Designing a minibinder against a GRAM domain-containing protein from Tumebacillus

The target is a GRAM domain-containing protein from Tumebacillus, possibly just one domain of it: MEDVLTSAGEQTLWSGLANRTQNAFRAVSGTLYLTNRKLSFVVHPFDSNVWGQNWSAELHEIKAVDLHPIDLKDLFGGGLRKRLRVEMVDGSVELFVVNHLERVIALLRQQIC

The starting binder has this sequence: DDDDDEEEIRQGMKILKLLMKLMKKAFKQAKSDNSEEGKFLRILISRAQQRKPYILYQLRNSQ

Predicted complex (target, then binder):
């Protein structure tokens, strides 16, 4: 799995269990990977929804990362936890539940400067 | 550190428990409601109840 995500000269810097918000009613479980080139979400095939999709962004496509607070509008989409908010240069936003959120934010900010 | 995550998970479980209790009450009230709103509410509550184990798994976000 990790070898599929990594091309020559690319190294995984961090990975962790994550839930990606699809909408206010649903989140998909997987693993979030940070490399020196991209941030990638890989859906767990056995534990989550069969309709979940992988997602990735090259680091230069990310405008900012921030903490998204608990959000009662998204209760079944991950809103019972603080989430990683990834704002893309194109204006779109992705939300992920991750553990050690402040540390993950700090690490990502180092990579997208 | 890990203690911050554990406290957040504990609070989320408390909120979820309250919400599930409220949804159970709403489902009982909606059983006699034949309006389109009542039918829609019953579907939403039923799906939320079926998804509870997944919601707990995702809230913990652990192996």
């Amino acid at each position: 799995m990790e070898d599929v995500l990594t091309s020559a000269g690319e190294q995984t810097l961090w990975s962790g269990l994550a839930n990606r918000t699809q909408n206010a009613f649903r989140a998909v479980s997987g693993t979030l990977y940070l490399t020196n080139r991209k941030l990638s979400f890989v859906v767990h095939p056995f534990d989550s929804n069969v309709w979940g999709q992988n997602w990735s962004a090259e680091l230069h496509e990310i405008k900012a990362v921030d903490l998204h607070p608990i959000d009662l509008k998204d209760l079944f989409g991950g809103g019972l936890r603080k989430r990683l908010r990834v704002e893309m240069v194109d204006g779109s936003v992705e939300l992920f539940v991750v553990n050690h959120l402040e540390r993950v934010i700090a690490l990502l900010r180092q990579q997208i400067c | 550190d890990d203690d911050d995550d554990e406290e957040e998970i504990r609070q989320g479980m408390k909120i979820l428990k309250l919400l599930m209790k409220l949804m159970k009450k709403a489902f009982k009230q909606a059983k006699s409601d034949n309006s389109e709103e009542g039918k829609f509410l019953r579907i939403l509550i039923s799906r939320a109840q079926q998804r509870k184990p997944y919601i707990l798994y995702q809230l913990r976000n652990s192996q």

Every structure and binding outcome described here is a computational prediction, not a measurement.

Round 1 makes the mutations D1S/N61A in the starting binder, which serves as the parent. The binder's D1 only brushes target H100 and R103, whereas its N61 rests against target L17, V97 and N99 and hydrogen bonds to L17 and N99. Predicted binding is weaker, so the parent stays. S1 still brushes H100, A61 keeps only the V97 contact, and the binder's D2 stops packing against H100. Alanine has no amide to make side-chain hydrogen bonds, which is the likely cost, though D1S may share the blame.

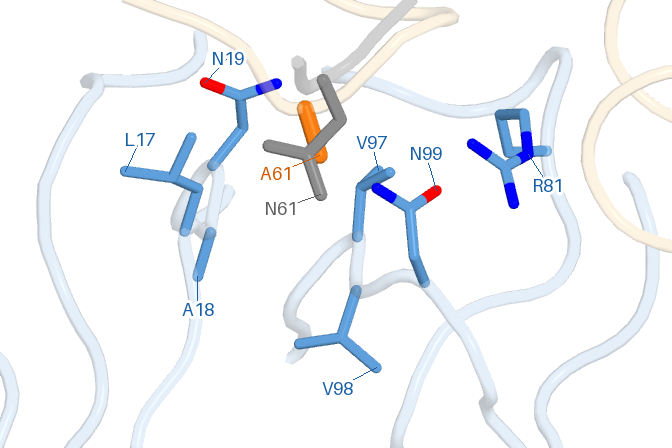
N61A, with the old side chain in gray, the new one in orange and target residues, including L17, V97 and N99, in blue. The close-ups each come from a single predicted structure, whose polar contacts are dashed; the text goes by what most predictions agree on, which may be fewer bonds.

Round 2 tries Q63R at the binder's C-terminus, where the glutamine grazes target L17. Predicted binding is essentially unchanged, and the mutation is set aside. Arginine grazes L17 too, while the binder's N61 adds a hydrogen bond to the backbone of target A18. An exposed chain end can probably accommodate either polar residue.

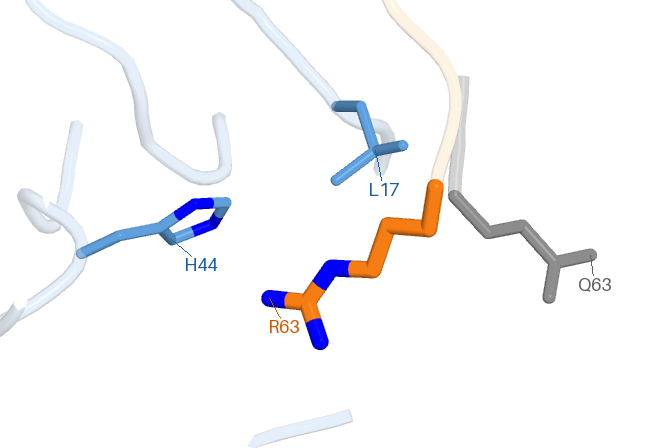
Q63R beside target L17 and H44.

Round 3 combines R51I/Y57Q in the binder's second helix. R51 hydrogen bonds to the backbone of target F25, and Y57 lies lightly against target S29 and H44. The variant is predicted to bind about as well as the parent, which is kept. I51 gives up the hydrogen bond but packs against target F76, and Q57 just reaches target N19 and S29. The two mutations may each be neutral, or their effects may cancel.

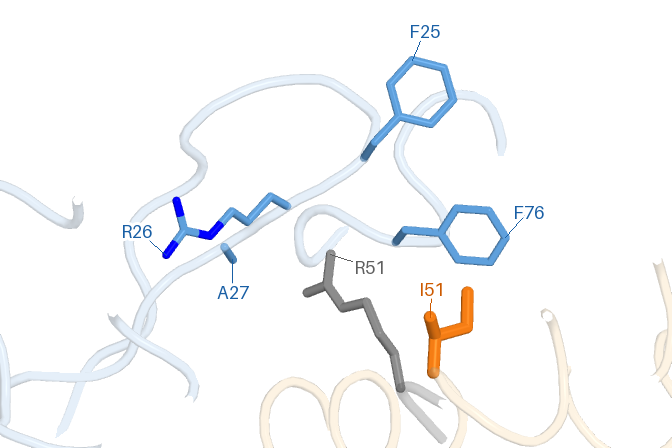
R51I with target F25, R26, A27 and F76.

Round 4 introduces G12D/Q63I. The binder's G12 is in slight contact with target L80, as its Q63 is with target L17. Predicted binding is far weaker, and both mutations are dropped. The variant has no reliable placement on the target, so its contacts cannot be read. A carboxylate forced against a leucine is a plausible cause, but this pair cannot exclude an effect of Q63I.

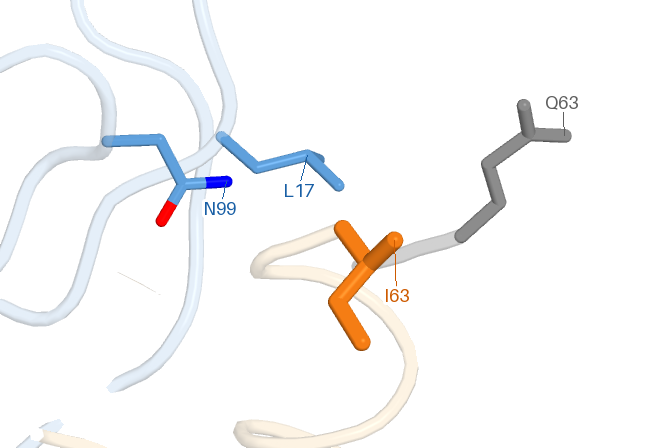
Q63I near target L17 and N99, with the variant laid onto the parent's pose.

Round 5 makes G12E alone, replacing the same binder glycine next to target L80. Here too the prediction is for much weaker binding, and the parent stands. E12 packs against target L80 and R81 and forms a salt bridge with R81, but the binder shifts. Its L16 and L44 find new aromatic contacts, while its D5 loses the salt bridge to R81, R51 loses the bond to target F25, and I55 leaves target F76. The site probably has too little room for a long, charged side chain. A new salt bridge is no guarantee of progress when it comes at the expense of existing contacts.

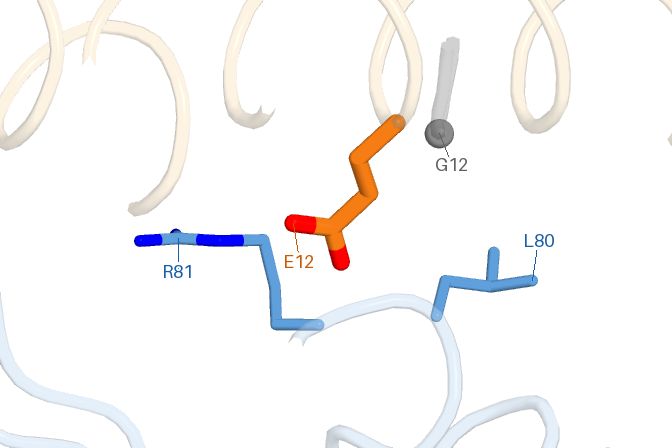
G12E with target L80 and R81.

Round 6 tests Y57F, removing the hydroxyl from the binder tyrosine that skims target S29 and H44. No real difference in predicted binding follows, and the mutation is not kept. F57 packs against S29, and the binder's Q58 and N61 pick up contacts with target G78 and A18, respectively. The hydroxyl appears to contribute little.

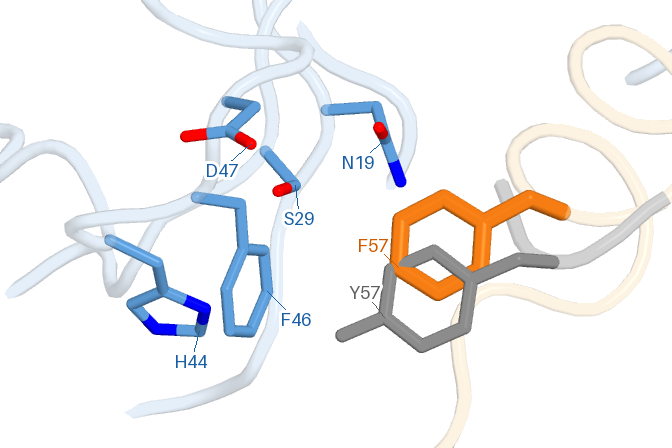
Y57F among target N19, S29, H44, F46 and D47.

Round 7 pairs D2Q/L59E. The binder's D2 packs against and hydrogen bonds to target H100. Its L59 packs against target L80 and R81, with its backbone hydrogen bonded to R81. Predicted binding becomes far weaker, so the parent remains. No dependable complex emerges for this variant. Putting a charge where leucine covers a nonpolar surface should be costly, even with an arginine nearby, but the effect of L59E is not separated from that of D2Q.

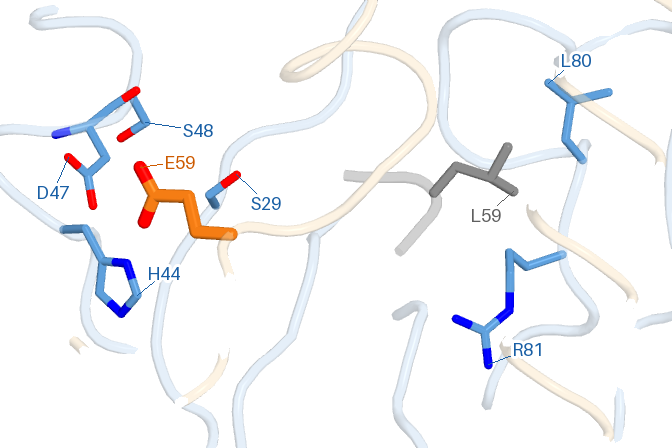
L59E near target L80 and R81, with the variant superimposed on the parent's pose.

Round 8 applies M20I/Y57Q. The binder's M20 has no consistent contact with the target, and its Y57 makes only the light contacts with target S29 and H44. Predicted binding is stronger, and this variant becomes the parent. I20 also stays clear of the target, but Q57 packs against target L17 and hydrogen bonds to S29. The binder settles into a different pose, with its L16 on target F76, L44 on target F25, and R51 bonded to target N19 instead of the F25 backbone. Its E8 and L19 lose their packing against target K82 and L75, respectively.

A flexible amide seems to suit the serine hydroxyl better than a bulky ring does. Yet Y57Q brought no predicted gain alongside R51I in round 3, so its value may depend on keeping R51, or on I20 adjusting the binder's internal packing. Neither mutation can claim the credit alone from this round.

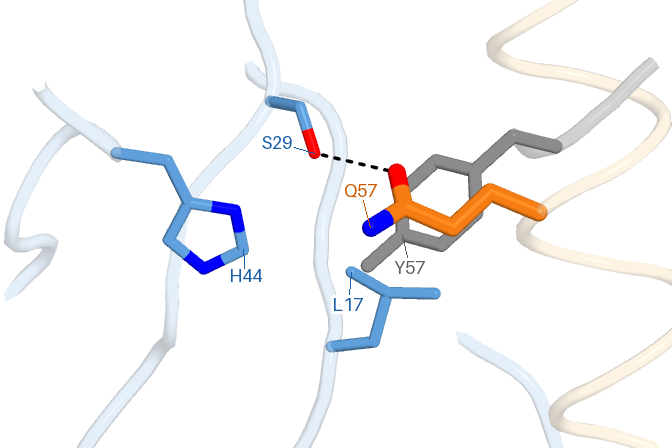
Y57Q with target L17, S29 and H44, the old binder laid onto the new pose.

Round 9 makes Q50N, shortening a binder side chain that just reaches target R26. Predicted binding holds level, and the parent is retained. N50 has no lasting target contact, while the binder's Y54 gains packing against target N19 and V28. The contact with R26 was probably too marginal to matter.

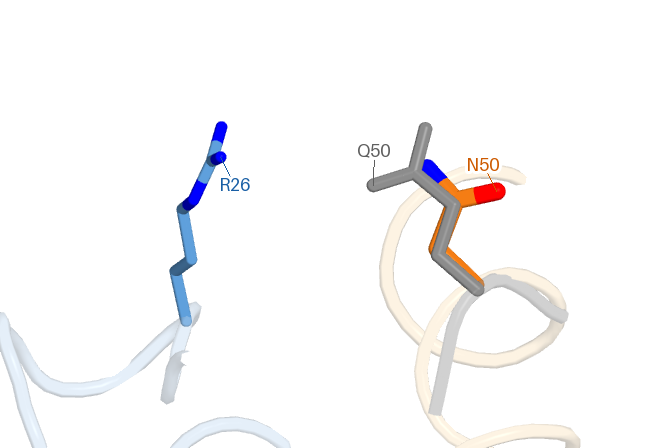
Q50N beside target R26.

Round 10 tries D3E/R51Q. The binder's D3 is not engaged with the target, whereas its R51 hydrogen bonds to target N19 and packs against target F76. The predicted result is a tie, and neither mutation is carried forward. E3 remains unengaged. Q51 keeps the F76 packing and hydrogen bonds to the backbone of target A27 and F76. The binder's M23 and L44 also meet F76, while its D5 loses a hydrogen bond to target H100. Glutamine seems to trade one set of polar contacts for another of similar worth.

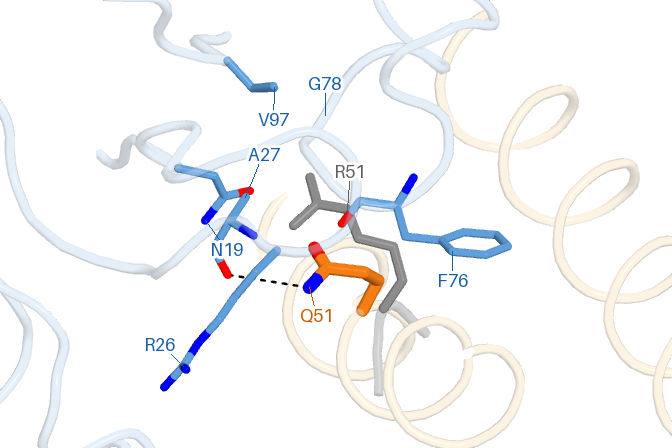
R51Q with target N19, A27, F76 and G78.

Round 11 changes two binder residues with no regular target contact, through Q11R/S46A. Predicted binding stays where it was, and so does the parent. Neither new side chain engages the target, which probably explains the indifference, although the binder's M23 gains a contact with target F76 and its Y54 a hydrogen bond to target S48.

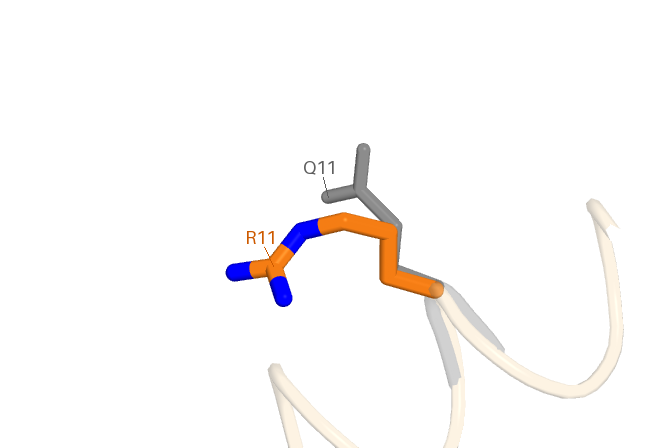
Q11R, with no target residue close enough to be drawn.

Round 12 makes D2T, replacing the binder aspartate that packs against target H100. The variant matches the parent in predicted binding and is not adopted. T2 only grazes H100, and the binder's M23 again meets target F76. This parent apparently needs little from position 2, which makes L59E the likelier, though unproven, cause of the loss in round 7.

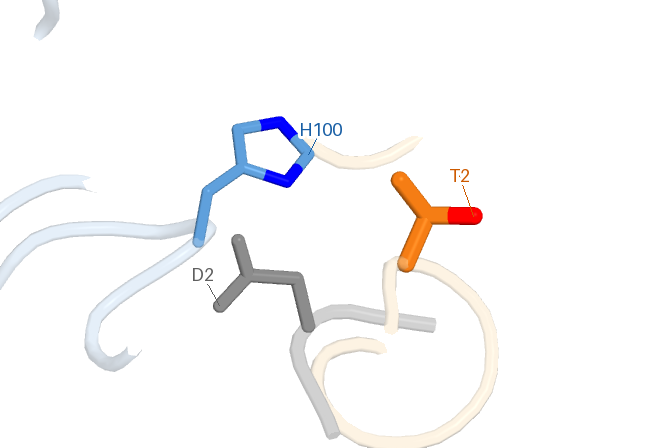
D2T beside target H100, with the old binder laid onto the new pose.

Round 13 tests I43F, at a position in the binder's second helix where the isoleucine makes no sustained target contact. The model gives stronger binding, and the variant takes over as the parent. F43 packs against target F25, and the binder's L44 gains contact with target F76 as its R51 loses it. The larger aromatic side chain probably spans a gap that isoleucine could not, covering more of the nonpolar surface on the target's loop. Since this is a single mutation, the predicted gain belongs to it.

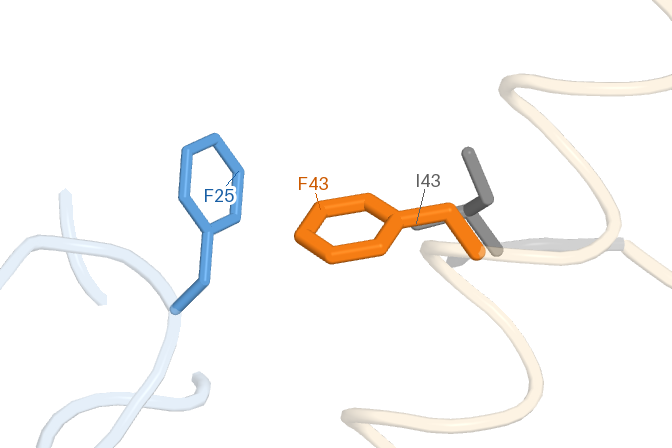
I43F beside target F25.

Round 14 combines R47A/R51Q. The binder's R47 packs against target F25 and F76 but brings its positive charge near target R26, and its R51 hydrogen bonds to target N19. Predicted binding is neither stronger nor weaker, so both arginines stay. A47 retains only the F76 contact. Q51 packs against F76 and bonds to the backbone of target A27, and the binder's Q58 bonds to the backbone of target V97. Relief of charge repulsion may be offset by lost packing on F25.

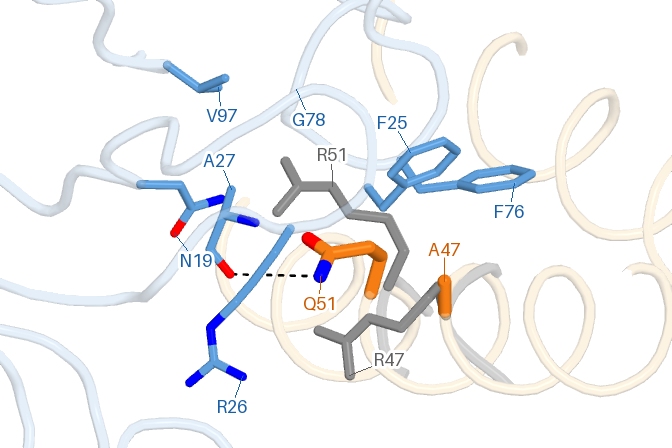
R47A/R51Q with target N19, F25, R26, A27 and F76.

Round 15 introduces E8W/Y54I. The binder's E8 packs against target R81, forms a salt bridge with it and hydrogen bonds to the backbone of target K82. Its Y54 lies on target S29. Binding is predicted to be far weaker, and the pair is discarded. The model cannot place this variant with confidence. Tryptophan cannot replace the salt bridge, and isoleucine lacks the flat ring and reach of tyrosine, so either change, or both, could be responsible.

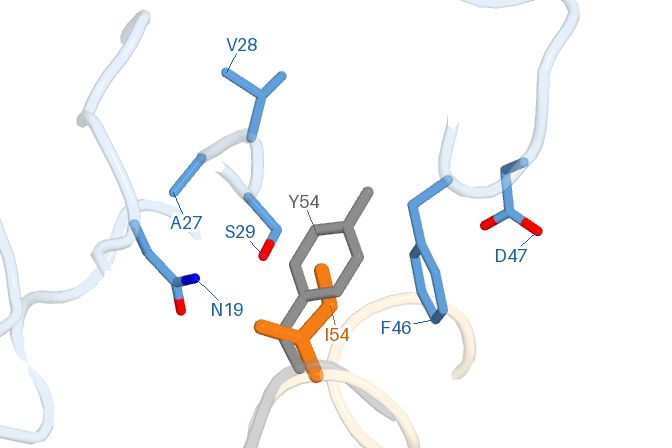
Y54I near target N19, V28 and S29, with the variant laid onto the parent's pose.

Round 16 makes L19V/S62L. The binder's L19 brushes target L75 and F76, and its S62 brushes target N99. There is no appreciable change in predicted binding, and the parent continues. V19 packs against F76 and L62 against N99, but the binder's D2 and D5 lose contacts with target H100, and D5 also leaves N99. The gains and losses seem to balance.

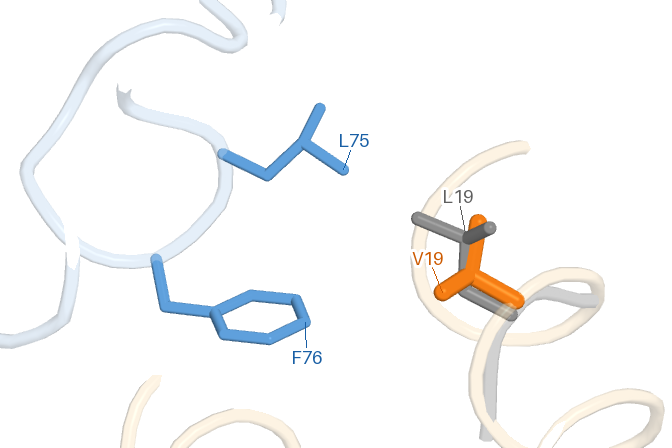
L19V with target L75 and F76.

Round 17 takes S62L by itself, replacing the binder serine at the edge of target N99. Predicted binding again equals the parent's, and the serine is kept. L62 packs against N99, while the binder's D5 loses its N99 packing and a hydrogen bond to target H100. Leucine appears merely to take over a contact from D5. The result also suggests that L19V did little in the preceding round.

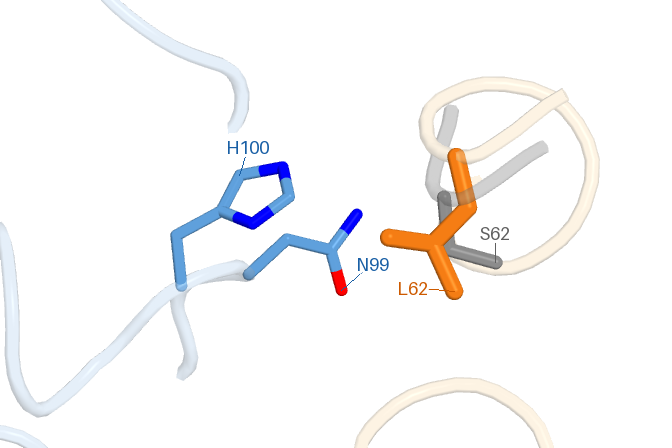
S62L with target N99 and H100.

Round 18 makes Q57Y, restoring the starting residue where the binder's glutamine packs against target L17 and hydrogen bonds to target S29. Much weaker binding is predicted, so Q57 stays. Tyrosine keeps the L17 packing but loses the bond to S29. This isolates position 57: with I20 and F43 present, glutamine matters greatly, probably because its amide fits S29 in the shifted pose. It does not tell us whether I20 is needed.

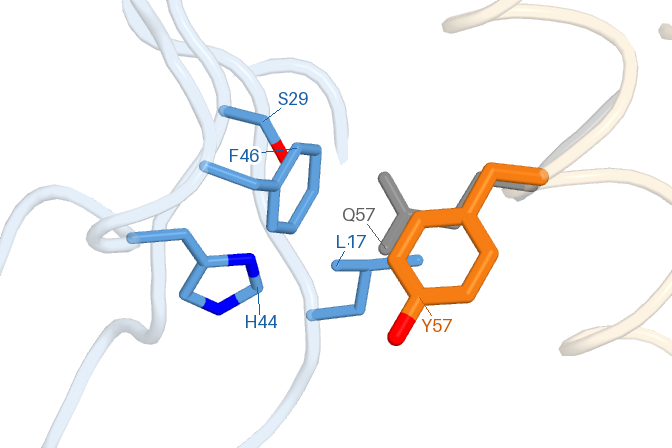
Q57Y with target L17, S29, H44 and F46.

Round 19 tries I9T/G12A. The binder's I9 packs against target R81, and its G12 lightly contacts target L80. Predicted binding is comparable to the parent's, and the pair is not kept. T9 hydrogen bonds to R81 in place of packing, and A12 packs against L80. The binder's E8 regains contact with target K82 and its Y54 bonds to target D47, while its D5 loses a bond to target H100. In this setting a methyl group seems to fit at position 12, unlike the larger acids tried earlier.

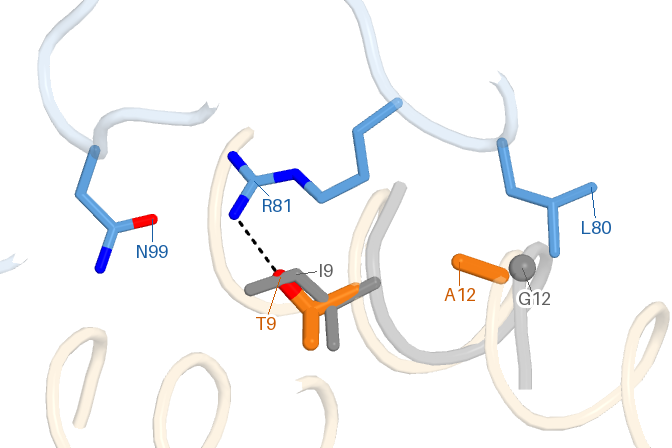
I9T/G12A with target L80, R81 and N99.

The best design overall is the parent from round 13, carrying M20I/I43F/Y57Q. Its predicted binding is far stronger than the starting binder's, and its interface is modelled with confidence.

Its sequence is: DDDDDEEEIRQGMKILKLLIKLMKKAFKQAKSDNSEEGKFLRFLISRAQQRKPYILQQLRNSQ

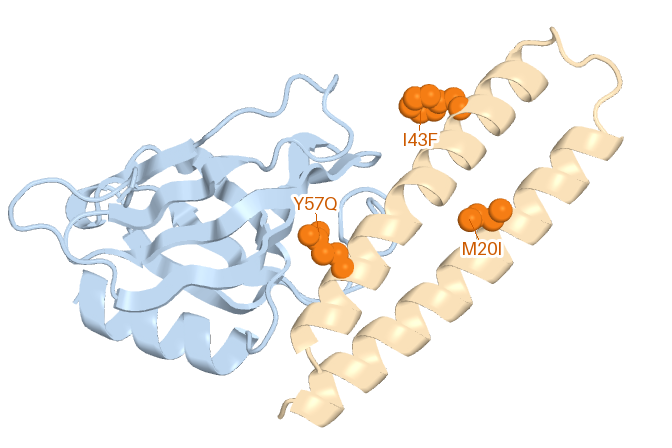
The whole final complex, with the target in pale blue, the binder in pale orange and the side chains that differ from the start as orange spheres.

The predictions favor a binder that covers the target's nonpolar loop residues F25, F76 and L80. Binder I15, L16, M23, F43, L44, A48 and the long side chain of R47 do this, with an aromatic ring at position 43 preferred over isoleucine. Next to target L80, binder position 12 is best kept as small as glycine or alanine.

Along target L17, S29 and N99, the predictions favor amides. Binder Q57 has the clearest support, with Q58 and N61 hydrogen bonding to N99 and Y54 lying on S29. Acidic binder residues meet the target's basic ones: D5 and E8 pair with R81, and D1 with R103. Several of these positions were changed only in pairs or not at all, so their individual worth is less certain. Binder positions 2, 50, 51, 62 and 63 accept some substitutions without predicted gain.

The changes to avoid, according to the predictions, are an acid at binder position 12 and a return to tyrosine at 57. Paired mutations also warn against removing the amide at 61, placing a charge at 59 in the starting pose, and giving up E8 and Y54 together.